The target is a bacterial DUF1364 domain-containing protein, possibly a single domain of it.

Target sequence: MSKLRQSAKGMPCTLQLECCNHNCETTVLAHIRLGFNAGFGQKPPDHHALFACSDCHDAIDGRTKDYWDYKDLLRGHLRTMDVWVKQGLIKF

Starting nanobody (VHH) sequence, numbered sequentially along the chain: EVQLVESGGGLVQPGGSLRLSCAASGRPPGIFINGWFRQAPGKGRELVASIDILLGDTYYPDSVEGRFTISRDNAKRMVYLQMNSLRAEDTAVYYCAARSEDSPPDEYEYWGQGTQVTVSS

Co-folded model of the target and the binder:
């Protein structure tokens, strides 16, 4: 398991959509999928991701009808990046 | 809708300590900043501590820095205010509040009902 994937453990959900369960124990690294960033049958790179609880993860993956917008993904990704920078997992 | 409930207020002597707690319930979208405000009689509300629950970054005004410490327990959805070296001027109703990181720092969207803190001999 990569260090980026491990960094999600116990973290608050960065989406906090209406459906958020607020259970930090369910938080995973949820990949953001756009057509350019993953080949067929492959996941996006681990740095194309955000921390999401199980319910928000299901929502952005399209497994539920819960509302979200691309602004939610952008905010979630930027906040996850803030964590990675603060923890020294991504450096400039 | 988020609900915030404060506890831990009371009467304390000058130089004493008190720990306030704030329990959050409900499902607020996009709220990452929690704060503690206080309001003394005849005065406006003032921010005395805030915390980014994701990053853990904190802010305190000069009037309480070094004496007050805000903290959180994300698993329990709790925010705490540890108040040390209390003075008579700290007497106020203390409010727990929450805002989105996208909101201006003075625009908190959700508020508790308040808990009285009285510092007196």
């Amino acid at each position: 398991m990569s260090k980026l994937r491990q960094s999600a453990k116990g973290m608050p959900c960065t989406l906090q959509l209406e459906c958020c369960n607020h259970n930090c124990e369910t938080t995973v690294l949820a990949h953001i999928r756009l057509g350019f960033n993953a080949g067929f049958g492959q996941k996006p790179p681990d740095h194309h991701a955000l921390f999401a609880c199980s319910d928000c993860h299901d929502a952005i993956d399209g497994r539920t009808k819960d509302y979200w917008d691309y602004k939610d993904l952008l905010r979630g990704h930027l906040r996850t990046m803030d964590v990675w920078v603060k923890q020294g997992l991504i450096k400039f | 809708e988020v609900q915030l409930v404060e506890s831990g207020g009371g009467l304390v002597q000058p130089g004493g300590s008190l720990r306030l707690s704030c329990a959050a319930s409900g499902r607020p979208p996009g709220i990452f900043i929690n704060g503690w405000f206080r309001q003394a009689p005849g005065k406006g509300r003032e921010l005395v501590a805030s915390i980014d629950i994701l990053l853990g970054d904190t802010y305190y005004p000069d009037s309480v820095e070094g004496r007050f410490t805000i903290s959180r327990d994300n698993a329990k959805r709790m925010v705490y205010l540890q108040m040390n070296s209390l003075r008579a001027e700290d007497t106020a109703v203390y409010y727990c509040a929450a805002r989105s990181e996208d909101s201006p720092p003075d625009e908190y969207e959700y508020w508790g009902q308040g808990t009285q803190v009285t510092v007196s001999s």

All structures and binding effects described here come from calculation rather than experiment.

Variant 1 introduces Ile53Gly/Leu54Phe into the binder's CDR2, and predicted binding is reduced relative to the starting design, which remains the baseline. Phe54 lies against the same target residues as leucine did: Pro12, Thr14, Arg79 and Val83. Gly53 replaces a barely engaged isoleucine and hydrogen bonds through its backbone to target Gln16, but binder Leu55 loses contact with target Asp82. The larger ring reaches no new partner, although either mutation could be responsible for the result.

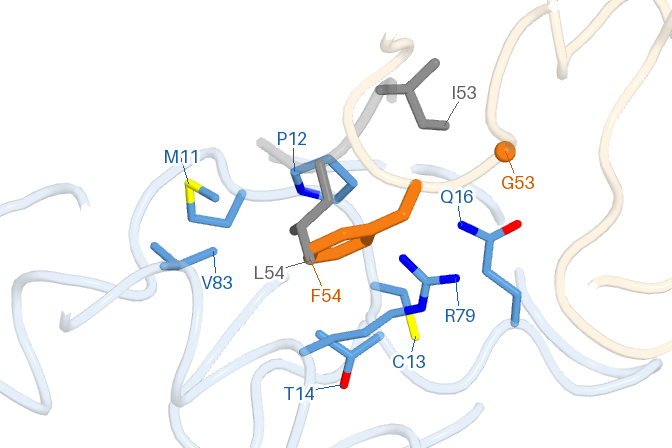
Ile53Gly/Leu54Phe near target Pro12, Thr14, Gln16, Arg79 and Val83, with old side chains in gray, new ones in orange and target residues in blue. In every panel, a dashed line is a polar contact in that particular model; a bond that most other predictions lack is treated as absent in the text.

Variant 2, Phe32Asn/Leu55Lys, is expected to be a weaker binder. In CDR1, Asn32 trades the ring's packing on target Thr14 and Gln16 for a hydrogen bond to Gln16. In CDR2, Lys55 still touches target Asp82 but gives up leucine's contact with Val83 and its backbone hydrogen bond to Lys86. The new polar groups apparently do not make up for the nonpolar surface removed.

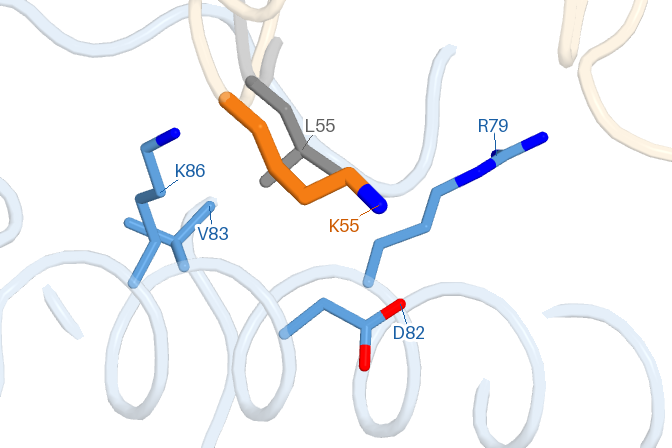
Leu55Lys beside target Arg79, Asp82, Val83 and Lys86.

Variant 3 carries Gly30Met/Phe32Leu in CDR1 and ranks worse. Met30 retains a backbone hydrogen bond to target Gln16 and reaches Arg75, while Leu32 only grazes the target where phenylalanine rested on Thr14 and Gln16. Leucine may be a poor substitute for the broad, flat ring, but its effect cannot be separated from that of methionine.

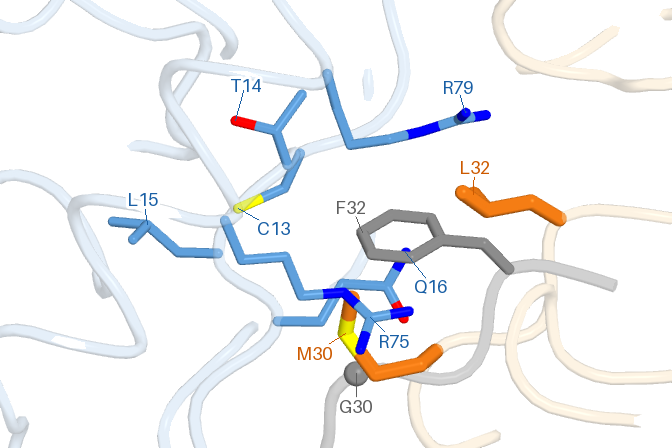
Gly30Met/Phe32Leu with target Thr14, Gln16, Arg75 and Arg79.

Variant 4, Gly30Ser, is disfavored by the calculation. Serine hydrogen bonds to target Arg75, but the backbone-to-backbone bond between glycine and target Gln16 disappears. Glycine can adopt conformations that are costly for other residues, and this part of CDR1 may depend on that freedom.

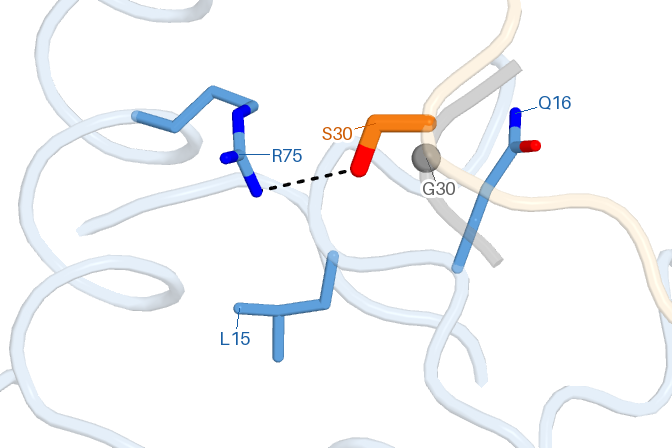
Gly30Ser near target Leu15, Gln16 and Arg75.

For variant 5, Leu55Phe, predicted affinity is much lower. Leucine sits against Asp82 and Val83 on a target helix, and with phenylalanine the binder cannot be placed reliably. A rigid ring may fit this surface poorly, though there are no dependable new contacts to confirm it.

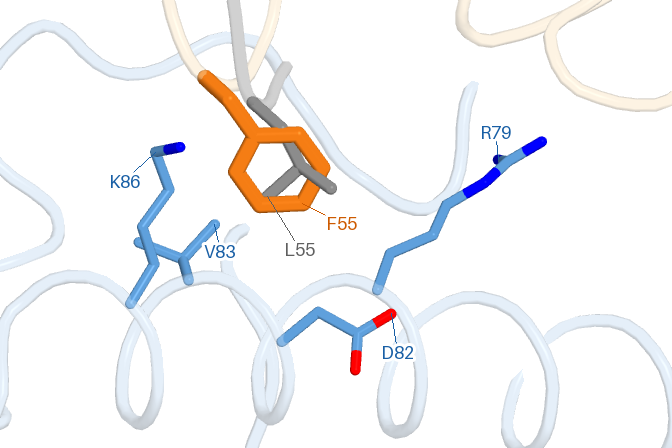
Leu55Phe with target Asp82, Val83 and Lys86.

Variant 6, Leu55Tyr, ranks worse than the baseline. Tyrosine lies against target Asp82, Val83 and Lys86, so an aromatic ring can be accommodated. However, the backbone hydrogen bond to Lys86 is lost, as is the salt bridge from binder Asp52 to target Arg79, suggesting that CDR2 shifts to make room. The contacts do not explain why tyrosine fares less badly than phenylalanine.

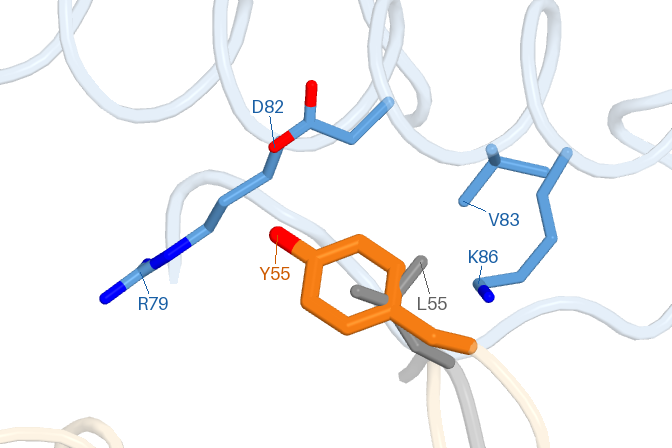
Leu55Tyr against target Asp82, Val83 and Lys86.

Variant 7 combines Gly26Thr/Leu55Ser and is expected to be a far weaker binder. Gly26 in CDR1 had only brushed target His22, whereas Leu55 covered Asp82 and Val83. No reliable binding geometry emerges, so a constrained CDR1 backbone and the loss of leucine's nonpolar bulk both remain possible causes.

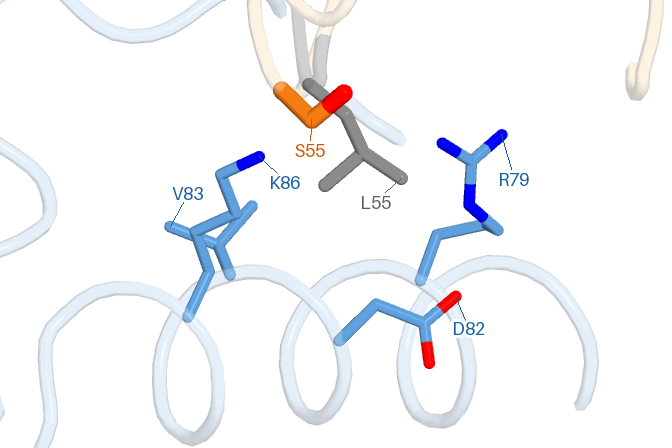
Leu55Ser near target Asp82, Val83 and Lys86.

With variant 8, Leu55Gln/Glu101Leu, predicted binding is reduced. Gln55 touches target Lys86 but no longer Asp82 or Val83. In CDR3, Leu101 still packs on target Arg79 but cannot form glutamate's salt bridge. The binder shifts on the target, and its Asp102 pairs with Arg79 while its Asp52 lets go. Losing both nonpolar packing and a charge pair plausibly outweighs the replacement contacts.

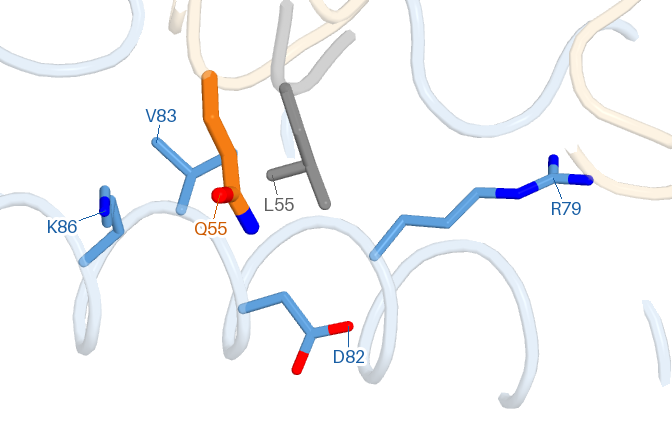
Leu55Gln with target Arg79, Asp82, Val83 and Lys86.

Variant 9, Pro29Tyr/Glu101Asp, has higher predicted affinity and becomes the baseline. Where proline in CDR1 scarcely reached target Gln16, Tyr29 packs on Gln16 and Leu17 and hydrogen bonds to Asp72. The backbones of binder Gly30 and Ile31 also bond to Gln16. Asp101 keeps the salt bridge to target Arg79 with a shorter side chain, although binder Asp52 loses its own. Broader CDR1 contact and a more compact charge pair could each contribute.

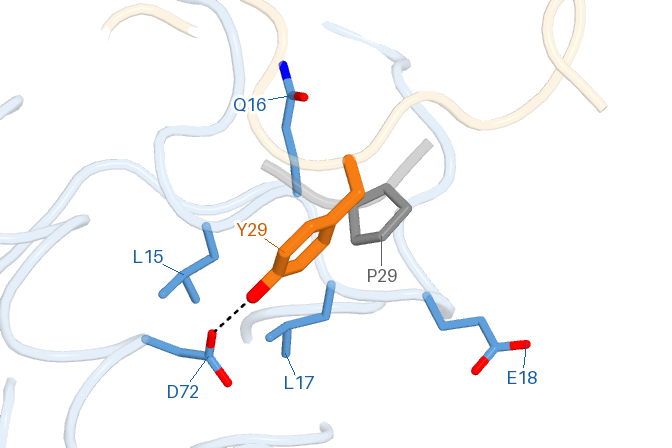
Pro29Tyr beside target Gln16, Leu17 and Asp72.

Variant 10 adds Arg27Leu/Phe32Ile to this baseline and is strongly disfavored by the calculation. In CDR1, Arg27 had hydrogen bonded to the backbone of target Glu18 and rested on His22, while Phe32 spanned Thr14, Gln16 and Arg79. The complex can no longer be modelled with confidence. Removing both a hydrogen bond donor and an aromatic face may leave the loop poorly anchored.

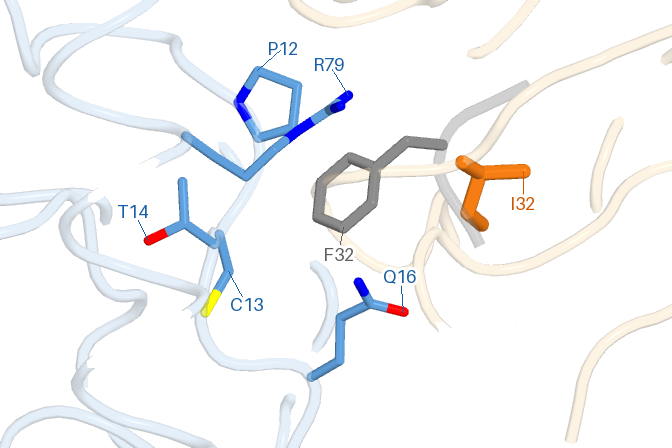
Phe32Ile near target Thr14, Gln16 and Arg79.

Variant 11, Phe32Asp, ranks worse. Aspartate forms salt bridges with target Arg75 and Arg79, but the ring's packing is gone, and binder Tyr29 and Gly30 lose their contacts with target Gln16. Because this mutation stands alone, it suggests that aromatic packing is worth more at position 32 than a complementary charge.

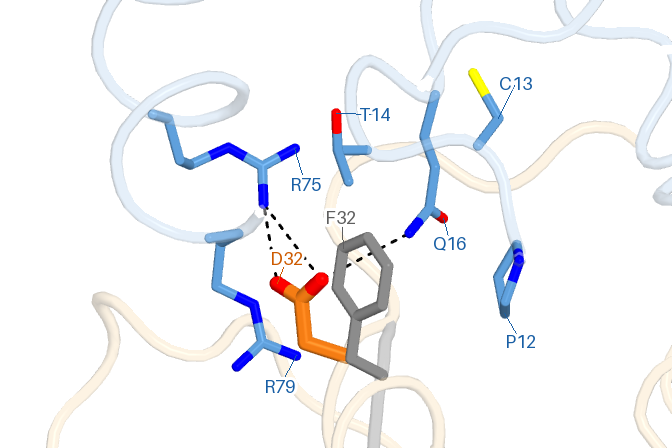
Phe32Asp with target Thr14, Gln16, Arg75 and Arg79.

In variant 12, Gly26Thr, predicted binding is sharply reduced. Glycine hardly touched the target and threonine makes no stable contact, yet binder Arg27, Pro28 and Gly30 lose interactions with target Glu18, His22 and Gln16, respectively. The branched side chain probably alters the course of CDR1, an effect that may also have contributed in variant 7.

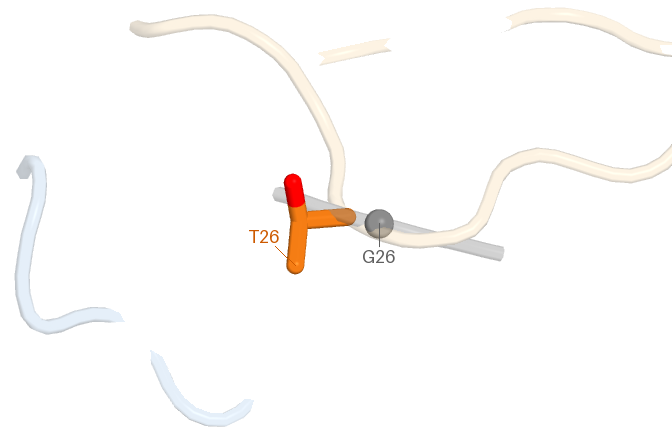
Gly26Thr, with no target residue close enough to be drawn.

Variant 13 places Asp101Gly/Asp102Leu in CDR3 and is expected to be a weaker binder. The aspartates had formed salt bridges with target Arg79 and Arg75, respectively. Gly101 has no lasting contact, and Leu102 only packs on Arg75. Binder Asp52 regains its bridge to Arg79, but this arginine-bearing helix still appears to prefer an acidic CDR3.

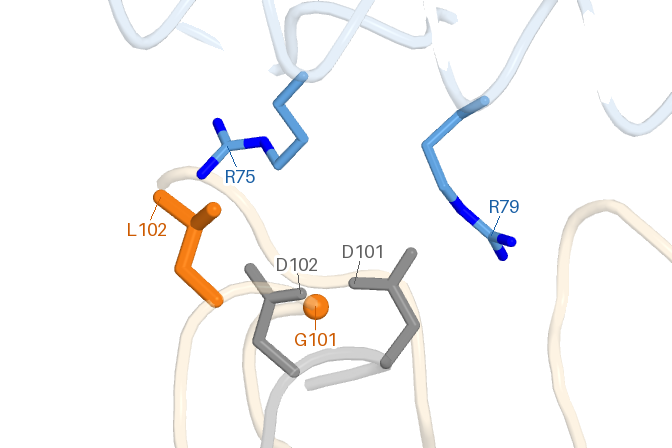
Asp101Gly/Asp102Leu beside target Arg75 and Arg79.

Variant 14, Arg27His/Tyr29Asn, leaves predicted binding essentially unchanged and is not carried forward. His27 keeps arginine's packing on target His22 and hydrogen bonds to it and to the Cys20 backbone, instead of to Glu18. Asn29 bonds to target Glu18 in place of tyrosine's contacts with Gln16, Leu17 and Asp72. This region seems to accept alternative polar arrangements, so tyrosine is not indispensable.

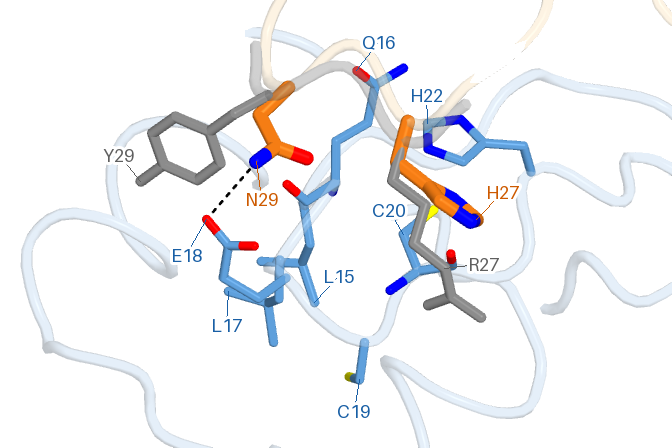
Arg27His/Tyr29Asn near target Gln16, Leu17, Glu18, Cys20 and His22.

Variant 15, Pro28Ser, is favored by the calculation and becomes the baseline. Proline had rested on target His22 and bonded to it through the backbone, whereas serine hydrogen bonds to target Gln16. The gain may come from this new bond or from releasing proline's constraint on CDR1.

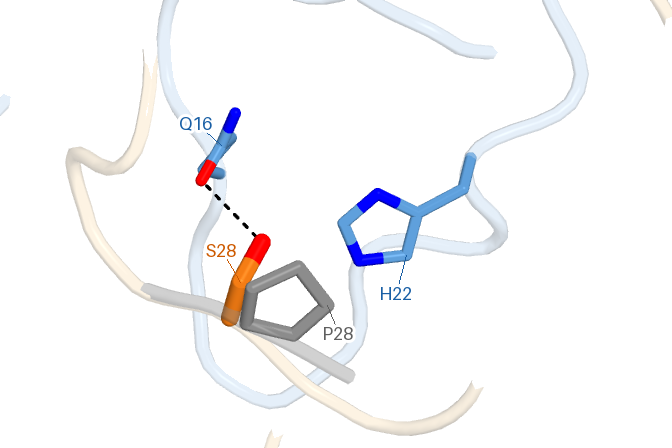
Pro28Ser with target Gln16 and His22.

For variant 16, Ile31Val/Asn34His, predicted binding is improved, and both CDR1 mutations join the baseline. Neither new residue contacts the target consistently, and Ile31's backbone bond to target Gln16 is lost, along with contacts from binder Ser28 and Tyr29. Instead, binder Gly26 and framework Arg77 hydrogen bond to target His22, and binder Ile53 settles on target Pro12. The benefit appears indirect, perhaps through repositioned loops, and cannot be assigned to either mutation.

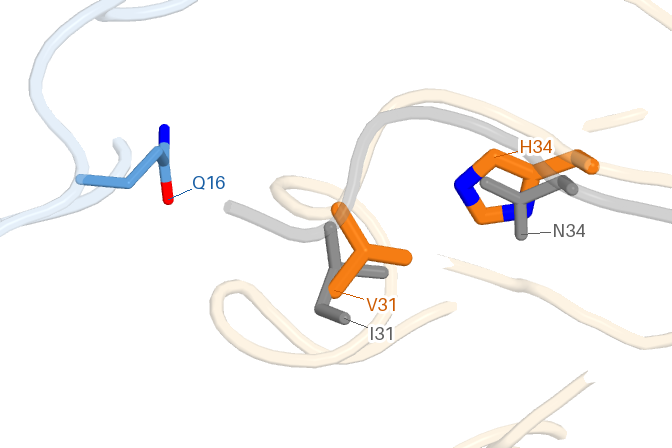
Ile31Val/Asn34His near target Gln16.

Variant 17, Val31Ile/Asp101Glu, restores two starting residues and has much lower predicted affinity. Ile31 recovers its backbone bond to target Gln16, but binder Gly26, Ile53 and Arg77 lose the contacts they had just gained. Glu101 pairs only with target Arg79, whereas aspartate now bridges Arg75 as well. One or both of the shorter side chains evidently matter, since retaining His34 does not preserve the arrangement.

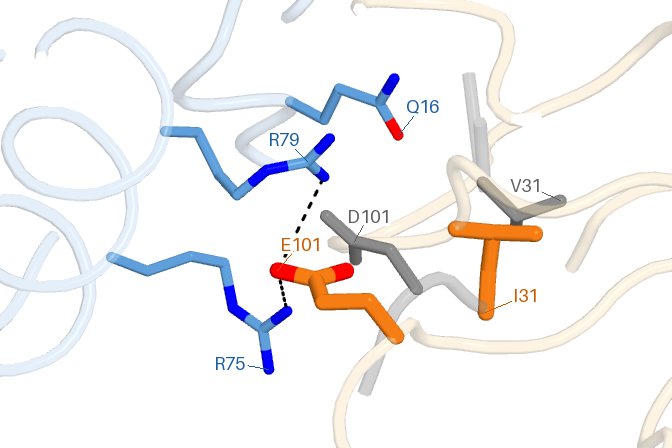
Val31Ile/Asp101Glu with target Gln16, Arg75 and Arg79.

Variant 18, Gly30Ala/Asp57Gly, ranks far worse. Ala30 engages target Gln16 and His22, where glycine barely touched Gln16, but Gly57 in CDR2 forfeits aspartate's salt bridge to target Lys86. Binder Gly26 also loses its bond to His22, and binder Asp101 its bridge to target Arg75. The missing charge pair and a stiffer CDR1 are both plausible causes.

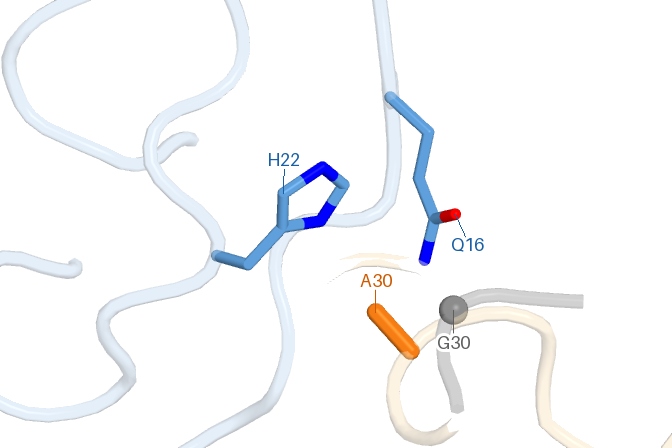
Gly30Ala beside target Gln16 and His22.

Variant 19, Ile53Asn, is expected to be a much weaker binder. Isoleucine packs on the nonpolar ring of target Pro12, which the polar asparagine scarcely reaches. In CDR3, binder Asp101 loses its salt bridge to target Arg75 and Asp102 its packing there, suggesting that Ile53 helps position the binder as a whole.

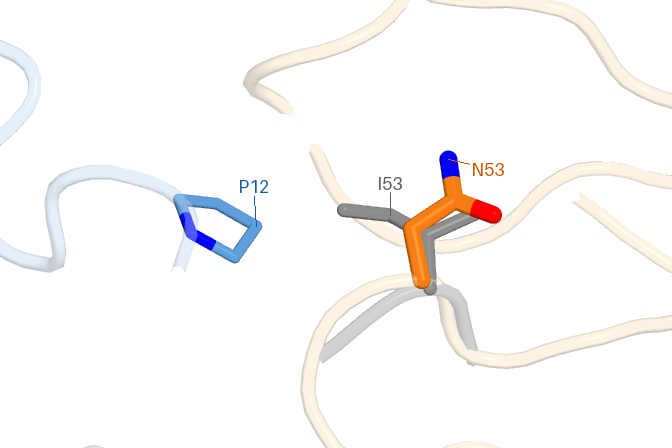
Ile53Asn near target Pro12.

The best design overall is variant 16, which carries Pro28Ser/Pro29Tyr/Ile31Val/Asn34His/Glu101Asp. Its interface is modelled with confidence, and its predicted binding is greatly improved over the start.

Final sequence: EVQLVESGGGLVQPGGSLRLSCAASGRSYGVFIHGWFRQAPGKGRELVASIDILLGDTYYPDSVEGRFTISRDNAKRMVYLQMNSLRAEDTAVYYCAARSDDSPPDEYEYWGQGTQVTVSS

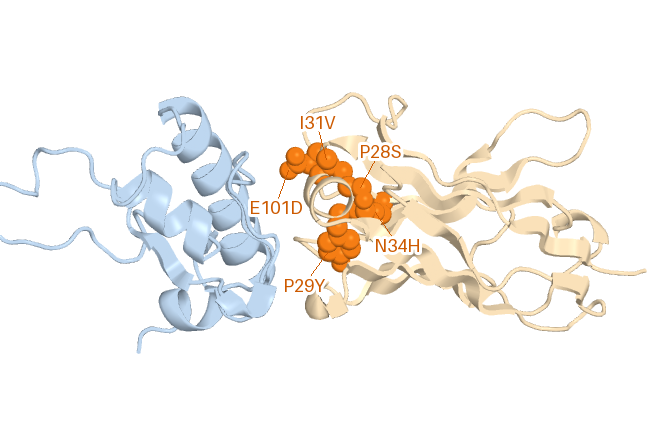
The whole final complex, with the target in pale blue, the binder in pale orange and side chains that differ from the start as orange spheres.

Against this target, the predictions favor a nonpolar core flanked by acidic residues. Binder Ile53, Leu54 and Leu55 cover the surface running from target loop residues Pro12 and Thr14 to helical Arg79, Asp82 and Val83, assisted by framework Asn74 on Pro12. Aliphatic side chains suit these CDR2 positions, and leucine outranks every alternative tried at 55. Binder position 32 favors phenylalanine, which lies on target Gln16 and Arg79. The target's positive charges are met by binder Asp101 and Asp102 at Arg75 and Arg79, and by binder Asp57 at Lys86, although these aspartates were only changed alongside other mutations.

In CDR1, the predictions favor glycine at 26 and 30, serine over proline at 28, and Val31 together with His34, probably in large part for loop shape. The Gly26 backbone and framework Arg77 hold target His22, while binder positions 27 and 29 allow some polar variation. The changes to avoid are adding side chains at these glycines, making the nonpolar core polar, putting aromatic rings at 55 and removing the acidic residues, even when the substitution brings a new contact of its own.